# Substitutions in a minibinder against an archaeal DUF488 protein

Target, a DUF488 domain-containing protein from Euryarchaeota: MKSIYSIGTSEKSAEEFFNLLKESNITKIIDIRRHNTSQLAGFSKKDDLRYFLKEICNAEYEHETSIATPETLLNKYKKDRDWAYYEKEFNKLLRDPSLKTTYNKMLEDKHTICLLCSENKPDKCHRRLILEYIKNNIQDIKIIHLMKK

Starting binder, 72 residues: NDDDAEMTAAEQLELIRVAMDQIGKRRTRDLLRMMRADALADPNVSPSTLRQLRGRRRAYDQVLRERGLSDQ

Backbone model:
């Protein structure tokens, strides 16, 4: 059974973030944020993140916008924080047949994969929705959300 | 309006302390040199990126001083 991990950048120091990744032997980060050039936490800016992931964790970095929140849905959620609406609409997007290639690429990847987004907890984050969709509709996987103790 | 901020000096220091703890001073220095070389080769590099790289080198030098280490 393949394991797929997730992590959020918020509410973590650089030390906590990199230690969580190393302790789980993550070898590839898939960044699922729509925008990865904005500075929410210093270490998570794309240019810095790729270099430090490679040197500290020996991990590859890739940005996967096909499963990022669409711009209009993201902007609406930032304004009204309506999770029920966001969840319904994002789950609908996950059913797009064109995404089967993306899901299979992750499932066939030999790396130990971790999805990256900004939110601290997975509860109201698309990283959880993606992994649960894959588990329930594509292939059984072990979902591991990395959290600081 | 709050997501355009550059890393603060304190944030730079934390990042460099983590790097030195995890990969040592020599590999940290080589990483910073590679990042700067890549930035200087990029014709589209922003002034903000260059300021951040200079700040990161200053943070490296400060961590050396804090720990009584030489750059060699």
């Amino acid at each position: 059974m393949k394991s797929i991990y997730s992590i959020g950048t918020s509410e973590k120091s650089a030390e906590e973030f990199f230690n969580l990744l190393k302790e789980s032997n993550i070898t590839k980060i898939i960044d699922i944020r729509r925008h990865n050039t904005s500075q929410l936490a210093g270490f998570s800016k794309k240019d810095d993140l790729r270099y430090f992931l490679k040197e500290i964790c020996n991990a590859e970095y890739e940005h996967e916008t096909s499963i990022a929140t669409p711009e209009t849905l993201l902007n609406k959620y930032k304004k009204d924080r309506d999770w029920a609406y966001y969840e319904k609409e994002f789950n609908k997007l996950l059913r797009d047949p064109s995404l089967k290639t993306t899901y299979n690429k992750m499932l066939e990847d030999k790396h130990t994969i971790c999805l990256l987004c900004s939110e601290n907890k997975p509860d109201k984050c698309h990283r959880r929705l993606i992994l649960e969709y894959i588990k329930n509709n594509i292939q059984d996987i072990k979902i591991i959300h990395l959290m600081k103790k | 309006n709050d997501d355009d901020a550059e890393m603060t000096a304190a944030e730079q220091l934390e990042l460099i302390r983590v790097a030195m703890d995890q990969i040592g001073k020599r590999r940290t220095r080589d990483l910073l040199r590679m990042m700067r070389a890549d930035a200087l080769a990029d014709p589209n590099v922003s002034p903000s990126t260059l300021r951040q790289l200079r700040g990161r080198r200053r943070a490296y030098d400060q961590v050396l001083r804090e720990r009584g280490l030489s750059d060699q």

The site comprised two neighboring helical stretches of the target, one bearing Ala14, Glu15, Phe18, Asn19 and Lys22, the other Asp48, Tyr51, Phe52, Glu55 and Ile56, with loops at the margins. The binder faced it mainly through its first two helices.

Nothing here was measured; all structures and outcomes are predictions. Each design was compared with the parent sequence, meaning the best one up to that point.

## 1. M35I

With M35I, the binder likely ranked below the parent sequence. Met35, in binder helix 2, had packed against target Asp48, Tyr51 and Phe52, whereas isoleucine reached only Tyr51. Binder Arg56 also lost contact with Phe52. The shorter, branched side chain apparently could not span this patch.

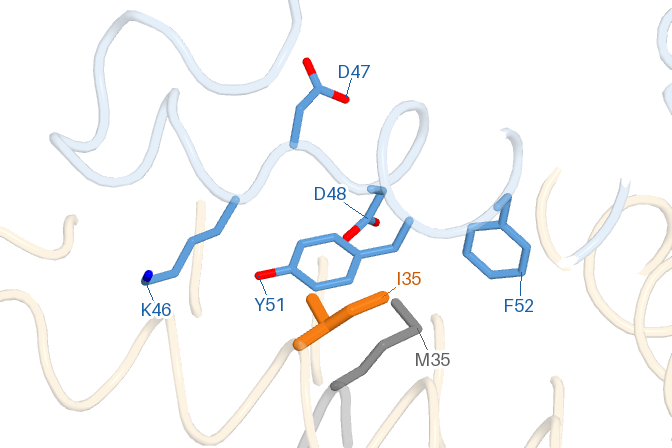
M35I beside target Asp48, Tyr51 and Phe52, with the old side chain gray, the new one orange and target residues blue. The close-ups each come from a single predicted structure, whose polar contacts are dashed; a bond that most other predictions lack is treated as absent in the text.

## 2. A5S

A5S was evaluated for its effect on binding, and the prediction was neutral. Ala5, in the binder's N-terminal loop, had only grazed target Gln39. In a shifted pose, serine hydrogen-bonded to the backbone of target Thr37, touched Ser38 and made a backbone hydrogen bond with Lys45. Binder Glu14 meanwhile stopped packing on target Ser13. The new contacts brought no net benefit, and the substitution was not kept.

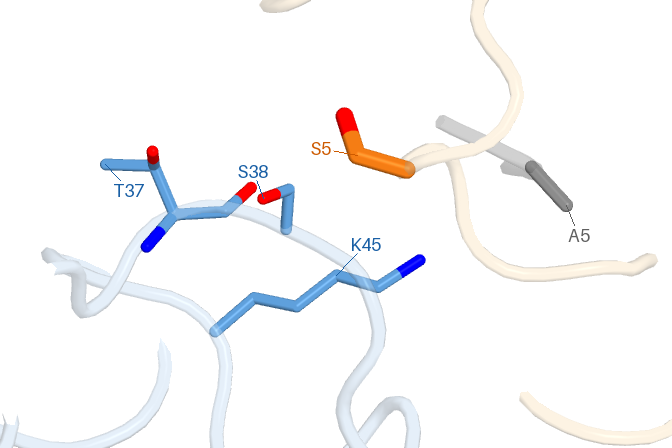
A5S with target Thr37, Ser38 and Lys45.

## 3. M35A

M35A was annotated as probably a much worse binder. No reliable pose emerged. Alanine has little with which to replace methionine's packing on target Asp48, Tyr51 and Phe52. Together with M35I, this suggested that the position needed a long side chain.

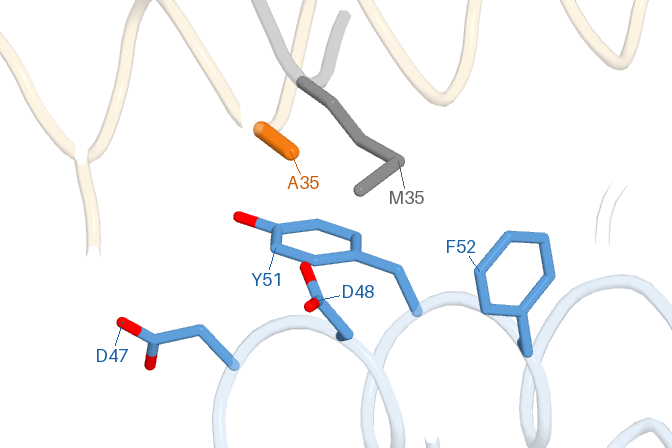
M35A near target Asp48, Tyr51 and Phe52.

## 4. E14R, R27M, D38N

The combined E14R, R27M and D38N change was predicted to hurt binding severely. In the parent sequence, Glu14 had hydrogen-bonded to target Ser13 and the Ala14 backbone, Arg27 had formed a salt bridge with target Glu55, and Asp38 had hydrogen-bonded to target Tyr51. The variant could not be placed with confidence. One charge was reversed and two were removed together, so no single substitution could be blamed.

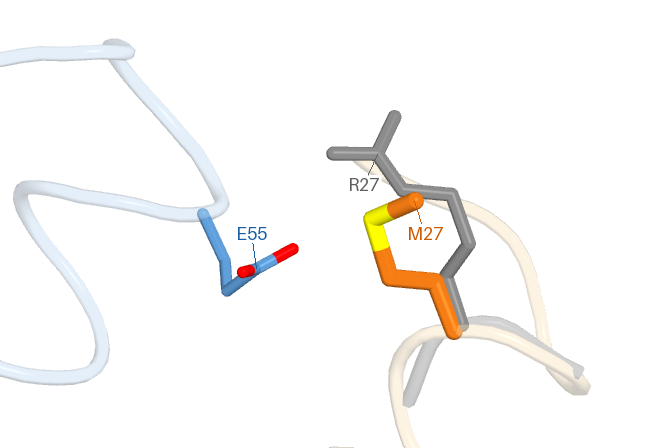
R27M near target Glu55, with the variant laid onto the earlier design's pose.

## 5. A5Q, L15F, R27K

The A5Q, L15F, R27K variant was expected to lose much of its affinity. Its pose was too uncertain to assign contacts. Phenylalanine may have crowded the spot where binder Leu15 packed on target Phe52, or lysine may have imitated Arg27 poorly at target Glu55 despite keeping the charge. Neither effect could be separated from that of the loop substitution.

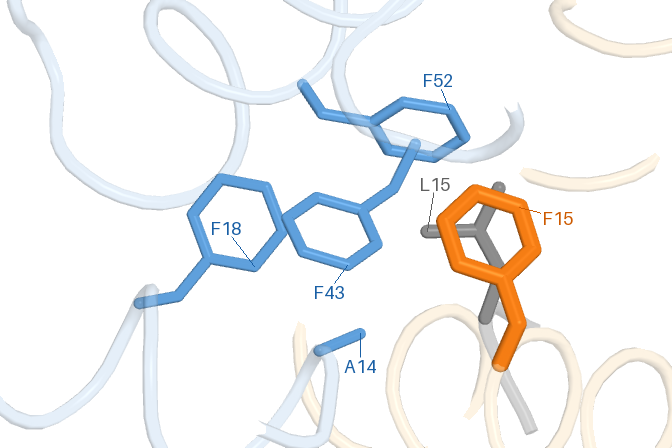
L15F among target Ala14, Phe18, Phe43 and Phe52.

## 6. A5P, V18T, R56Y

With A5P, V18T and R56Y, the binder likely ranked above the parent sequence. Pro5 made no lasting target contact, although neighboring Asp4 now touched target Thr37. Thr18, in helix 1, packed on target Ala14 and Glu15 as valine had. In helix 3, Tyr56 traded arginine's salt bridge with target Asp48 for a hydrogen bond and packed on both Asp48 and Phe52. A ring with a hydroxyl plausibly suited this adjacent acid and aromatic, but the credit could not be divided. All three substitutions were carried forward.

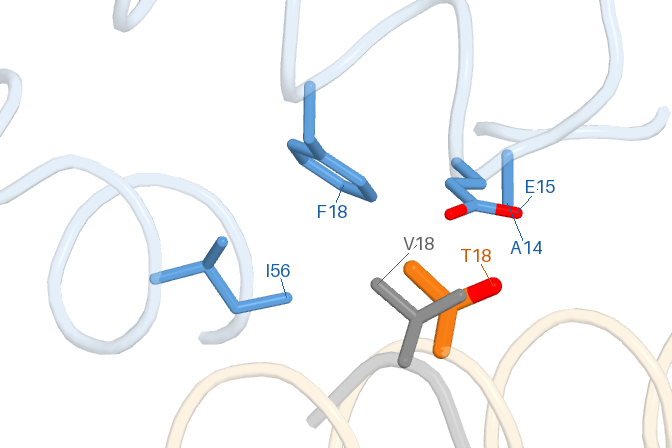
V18T with target Ala14, Glu15, Phe18 and Ile56.

## 7. M34R

M34R was evaluated against this new parent sequence, and the predicted effect on binding was favorable. Met34, in helix 2, had packed on target Tyr51. Arginine instead formed a salt bridge with target Glu55, which binder Arg27 also engaged. Elsewhere, binder Thr18 gained a hydrogen bond to the target's Glu15 backbone. Charge pairing seemed worth more here than the packing it replaced, and M34R joined the parent sequence.

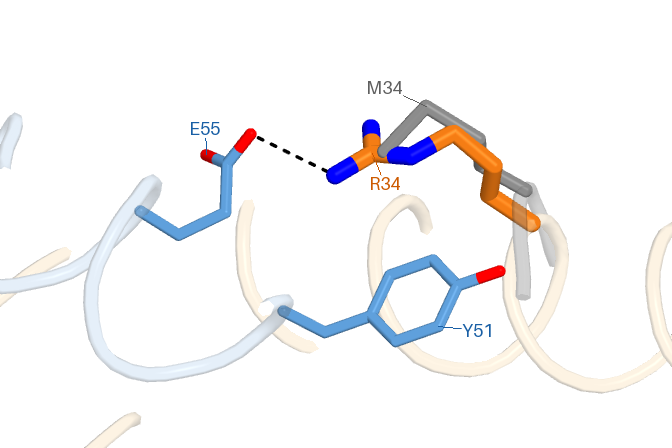
M34R beside target Tyr51 and Glu55.

## 8. L15N

L15N was annotated as probably a far weaker binder. Leu15, in helix 1, had nestled against target Ala14, Phe18 and Phe52; asparagine touched Phe43 and Phe52. Binder Glu14 lost its hydrogen bonds to the target backbone, and binder Ile16 came off Phe52. Placing a polar amide among aromatic rings probably unsettled this part of the helix.

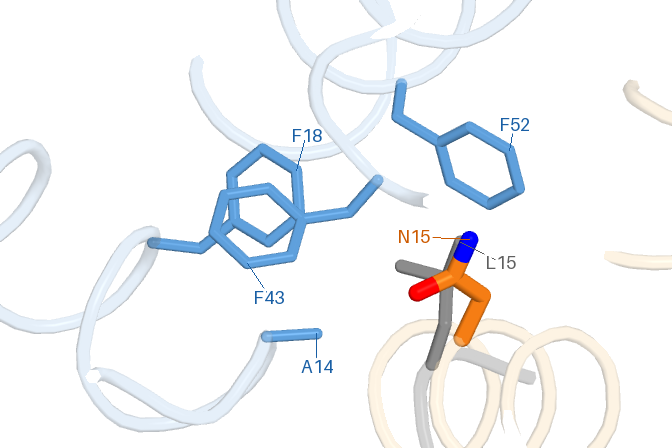
L15N among target Ala14, Phe18, Phe43 and Phe52.

## 9. T18M

The T18M change was predicted to hurt binding. Methionine kept threonine's packing on target Ala14 and Glu15 and extended it to Phe18 and Ile56. However, the hydrogen bond to the Glu15 backbone disappeared, and binder Glu14 lost its hold on target Ala14 and Glu15. The extra bulk apparently came at the expense of a close polar fit.

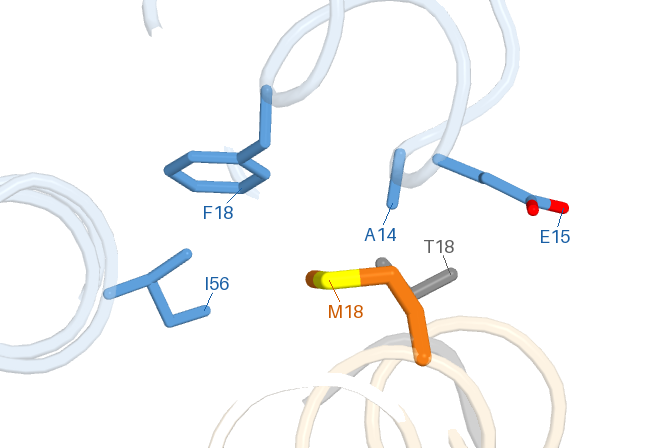
T18M with target Ala14, Glu15, Phe18 and Ile56.

## 10. E6V, M7A, E14D

The E6V, M7A, E14D variant was expected to keep roughly the affinity of the parent sequence. Binder loop positions 6 and 7, previously without stable contacts, now brushed target Gln39 and packed on Gly42, respectively, while Asp4 left target Thr37. Asp14 retained packing on target Ser13 and Ala14 and the hydrogen bond to the Ala14 backbone, but not that to Glu15. The shorter acid seemed adequate in this combination, which was not adopted.

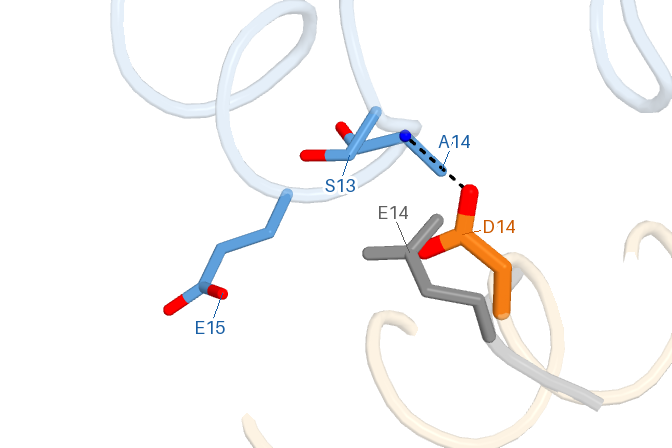
E14D beside target Ser13, Ala14 and Glu15.

## 11. A19V, L31K, R34L

With A19V, L31K and R34L, the binder likely ranked far below the parent sequence. No dependable pose was found. Ala19 had sat against target Phe52, Leu31 had covered target Tyr51, Phe52 and Glu55, and Arg34 had paired with Glu55. Crowding by valine, a lysine charge on the aromatic patch and loss of the salt bridge were all plausible causes.

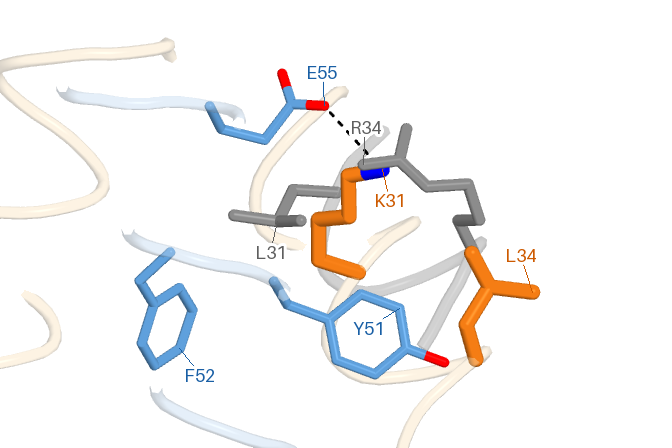
L31K and R34L near target Tyr51, Phe52 and Glu55.

## 12. L50F

L50F was evaluated for binding, and the computed call was neutral. Neither leucine nor phenylalanine at this helix 3 position made sustained contact with the target. The pose shifted for reasons the contacts did not explain, and Leu50 was retained.

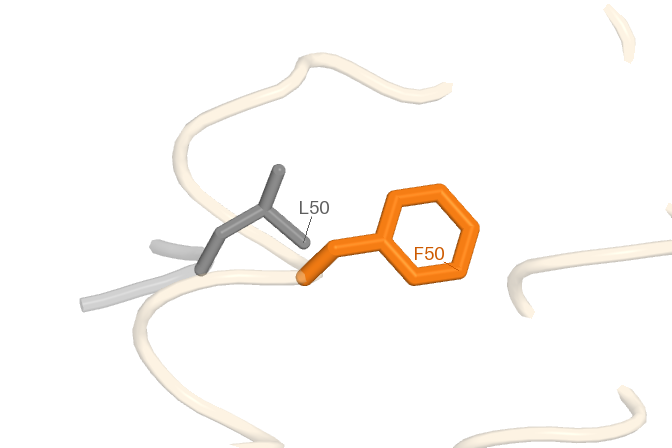
L50F, with no target residue close enough to be drawn.

## 13. E14H

E14H was annotated as probably a worse binder. Glutamate had hydrogen-bonded to the backbone of target Ala14 and Glu15, whereas histidine only skimmed these residues and Ser13. The pose moved, and binder Thr18 and Asp4 lost their hydrogen bond and loop contact, respectively. Backbone amides at the start of a helix often favor a carboxylate, which could explain why aspartate had been tolerated and histidine was not.

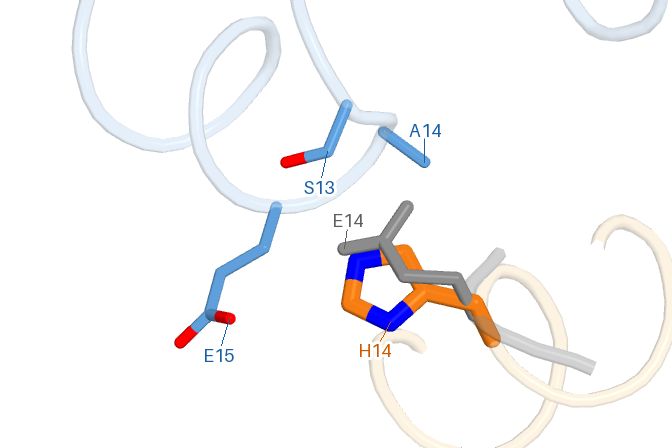
E14H beside target Ser13, Ala14 and Glu15.

## 14. Q22A

The Q22A change was predicted to be neutral for binding. Alanine still packed on target Ile56 but gave up glutamine's hydrogen bonds to target Asn19 and Lys22, and binder Leu15 lost contact with target Phe18. Those hydrogen bonds may have offered little over bonds to water. Gln22 stayed in the parent sequence.

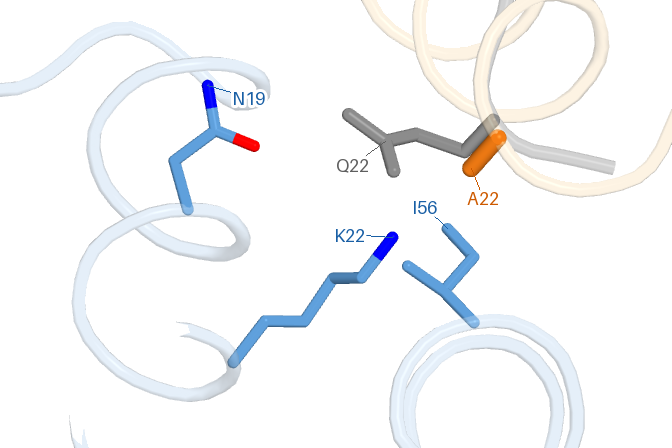
Q22A with target Asn19, Lys22 and Ile56.

## 15. R34Y

The R34Y variant was expected to lose affinity. Tyrosine packed on target Tyr51, as methionine once had, but could not form the salt bridge with Glu55. The pose shifted, separating binder Asp4 from target Thr37 and breaking the hydrogen bond from binder Glu14 to the target's Glu15 backbone. The comparison again pointed to positive charge at position 34.

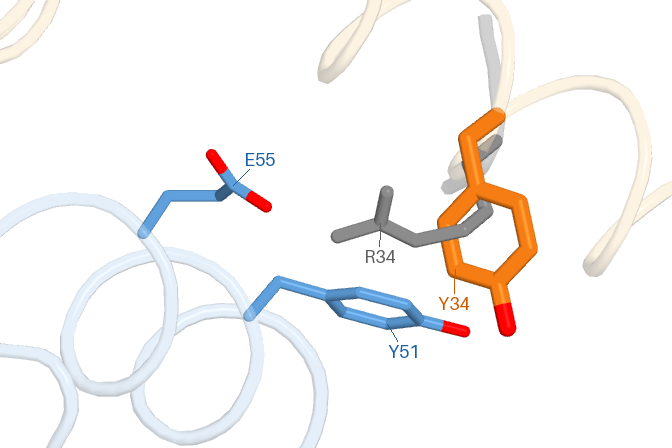
R34Y beside target Tyr51 and Glu55.

## 16. E14D, Q22A, Q62R

With E14D, Q22A and Q62R, the binder likely ranked alongside the parent sequence. Asp14 kept the hydrogen bond to the target's Ala14 backbone but not to Glu15, Ala22 retained only the packing on target Ile56, and position 62 had no persistent contact before or after. Binder Thr18 picked up target Phe18 as Leu15 left it, and Asp4 left target Thr37. The result echoed the earlier tolerance at positions 14 and 22, and the parent sequence stood.

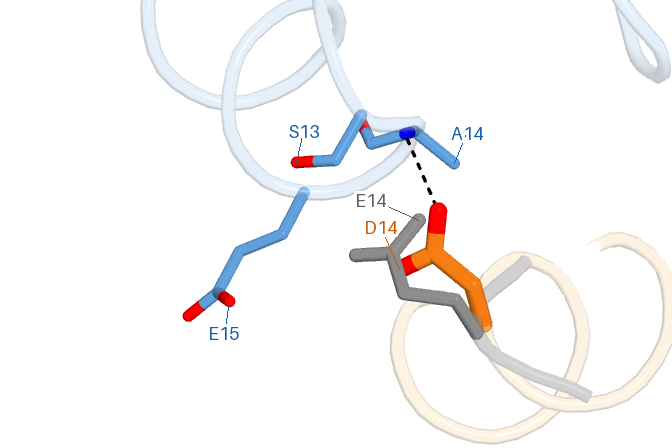
E14D with target Ser13, Ala14 and Glu15.

## What the predictions favor

The best sequence was design 7, carrying A5P, V18T, M34R and R56Y. It was predicted to bind far better than the starting binder, with a confidently modelled interface.

Final binder: NDDDPEMTAAEQLELIRTAMDQIGKRRTRDLLRRMRADALADPNVSPSTLRQLRGYRRAYDQVLRERGLSDQ

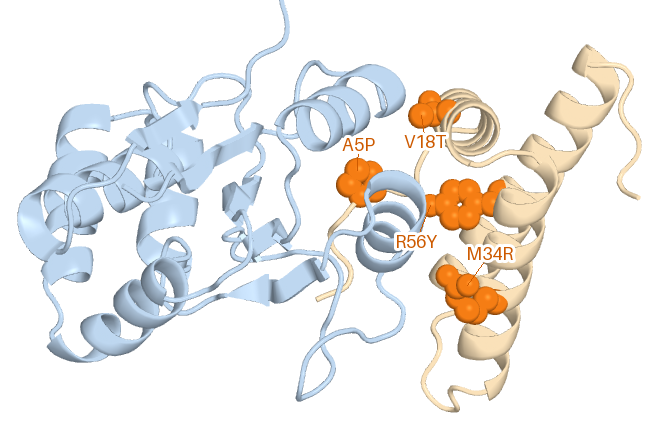
The final complex, with the target pale blue, the binder pale orange and side chains that differ from the start as orange spheres.

The predictions favored a nonpolar core over target Phe18, Tyr51 and Phe52. Leucine at binder position 15 and a long methionine at 35 had the clearest support. Ile16, Ala19, Ile23 and Leu31 completed the packing but were not tested individually.

Around that core, the models favored arginine at binder position 34 for target Glu55, an acid at 14 for the backbone near target Ala14, and a compact residue such as threonine at 18. Binder Arg27 at target Glu55, Asp38 at Tyr51 and Tyr56 at Asp48 also looked well matched, although they were changed only in combinations. Binder positions 22, 50 and 62 and the N-terminal loop appeared more forgiving.

The substitutions to avoid, by these predictions, were shorter side chains at binder position 35, a polar amide at 15, added bulk at 18, histidine at 14 and an uncharged residue at 34.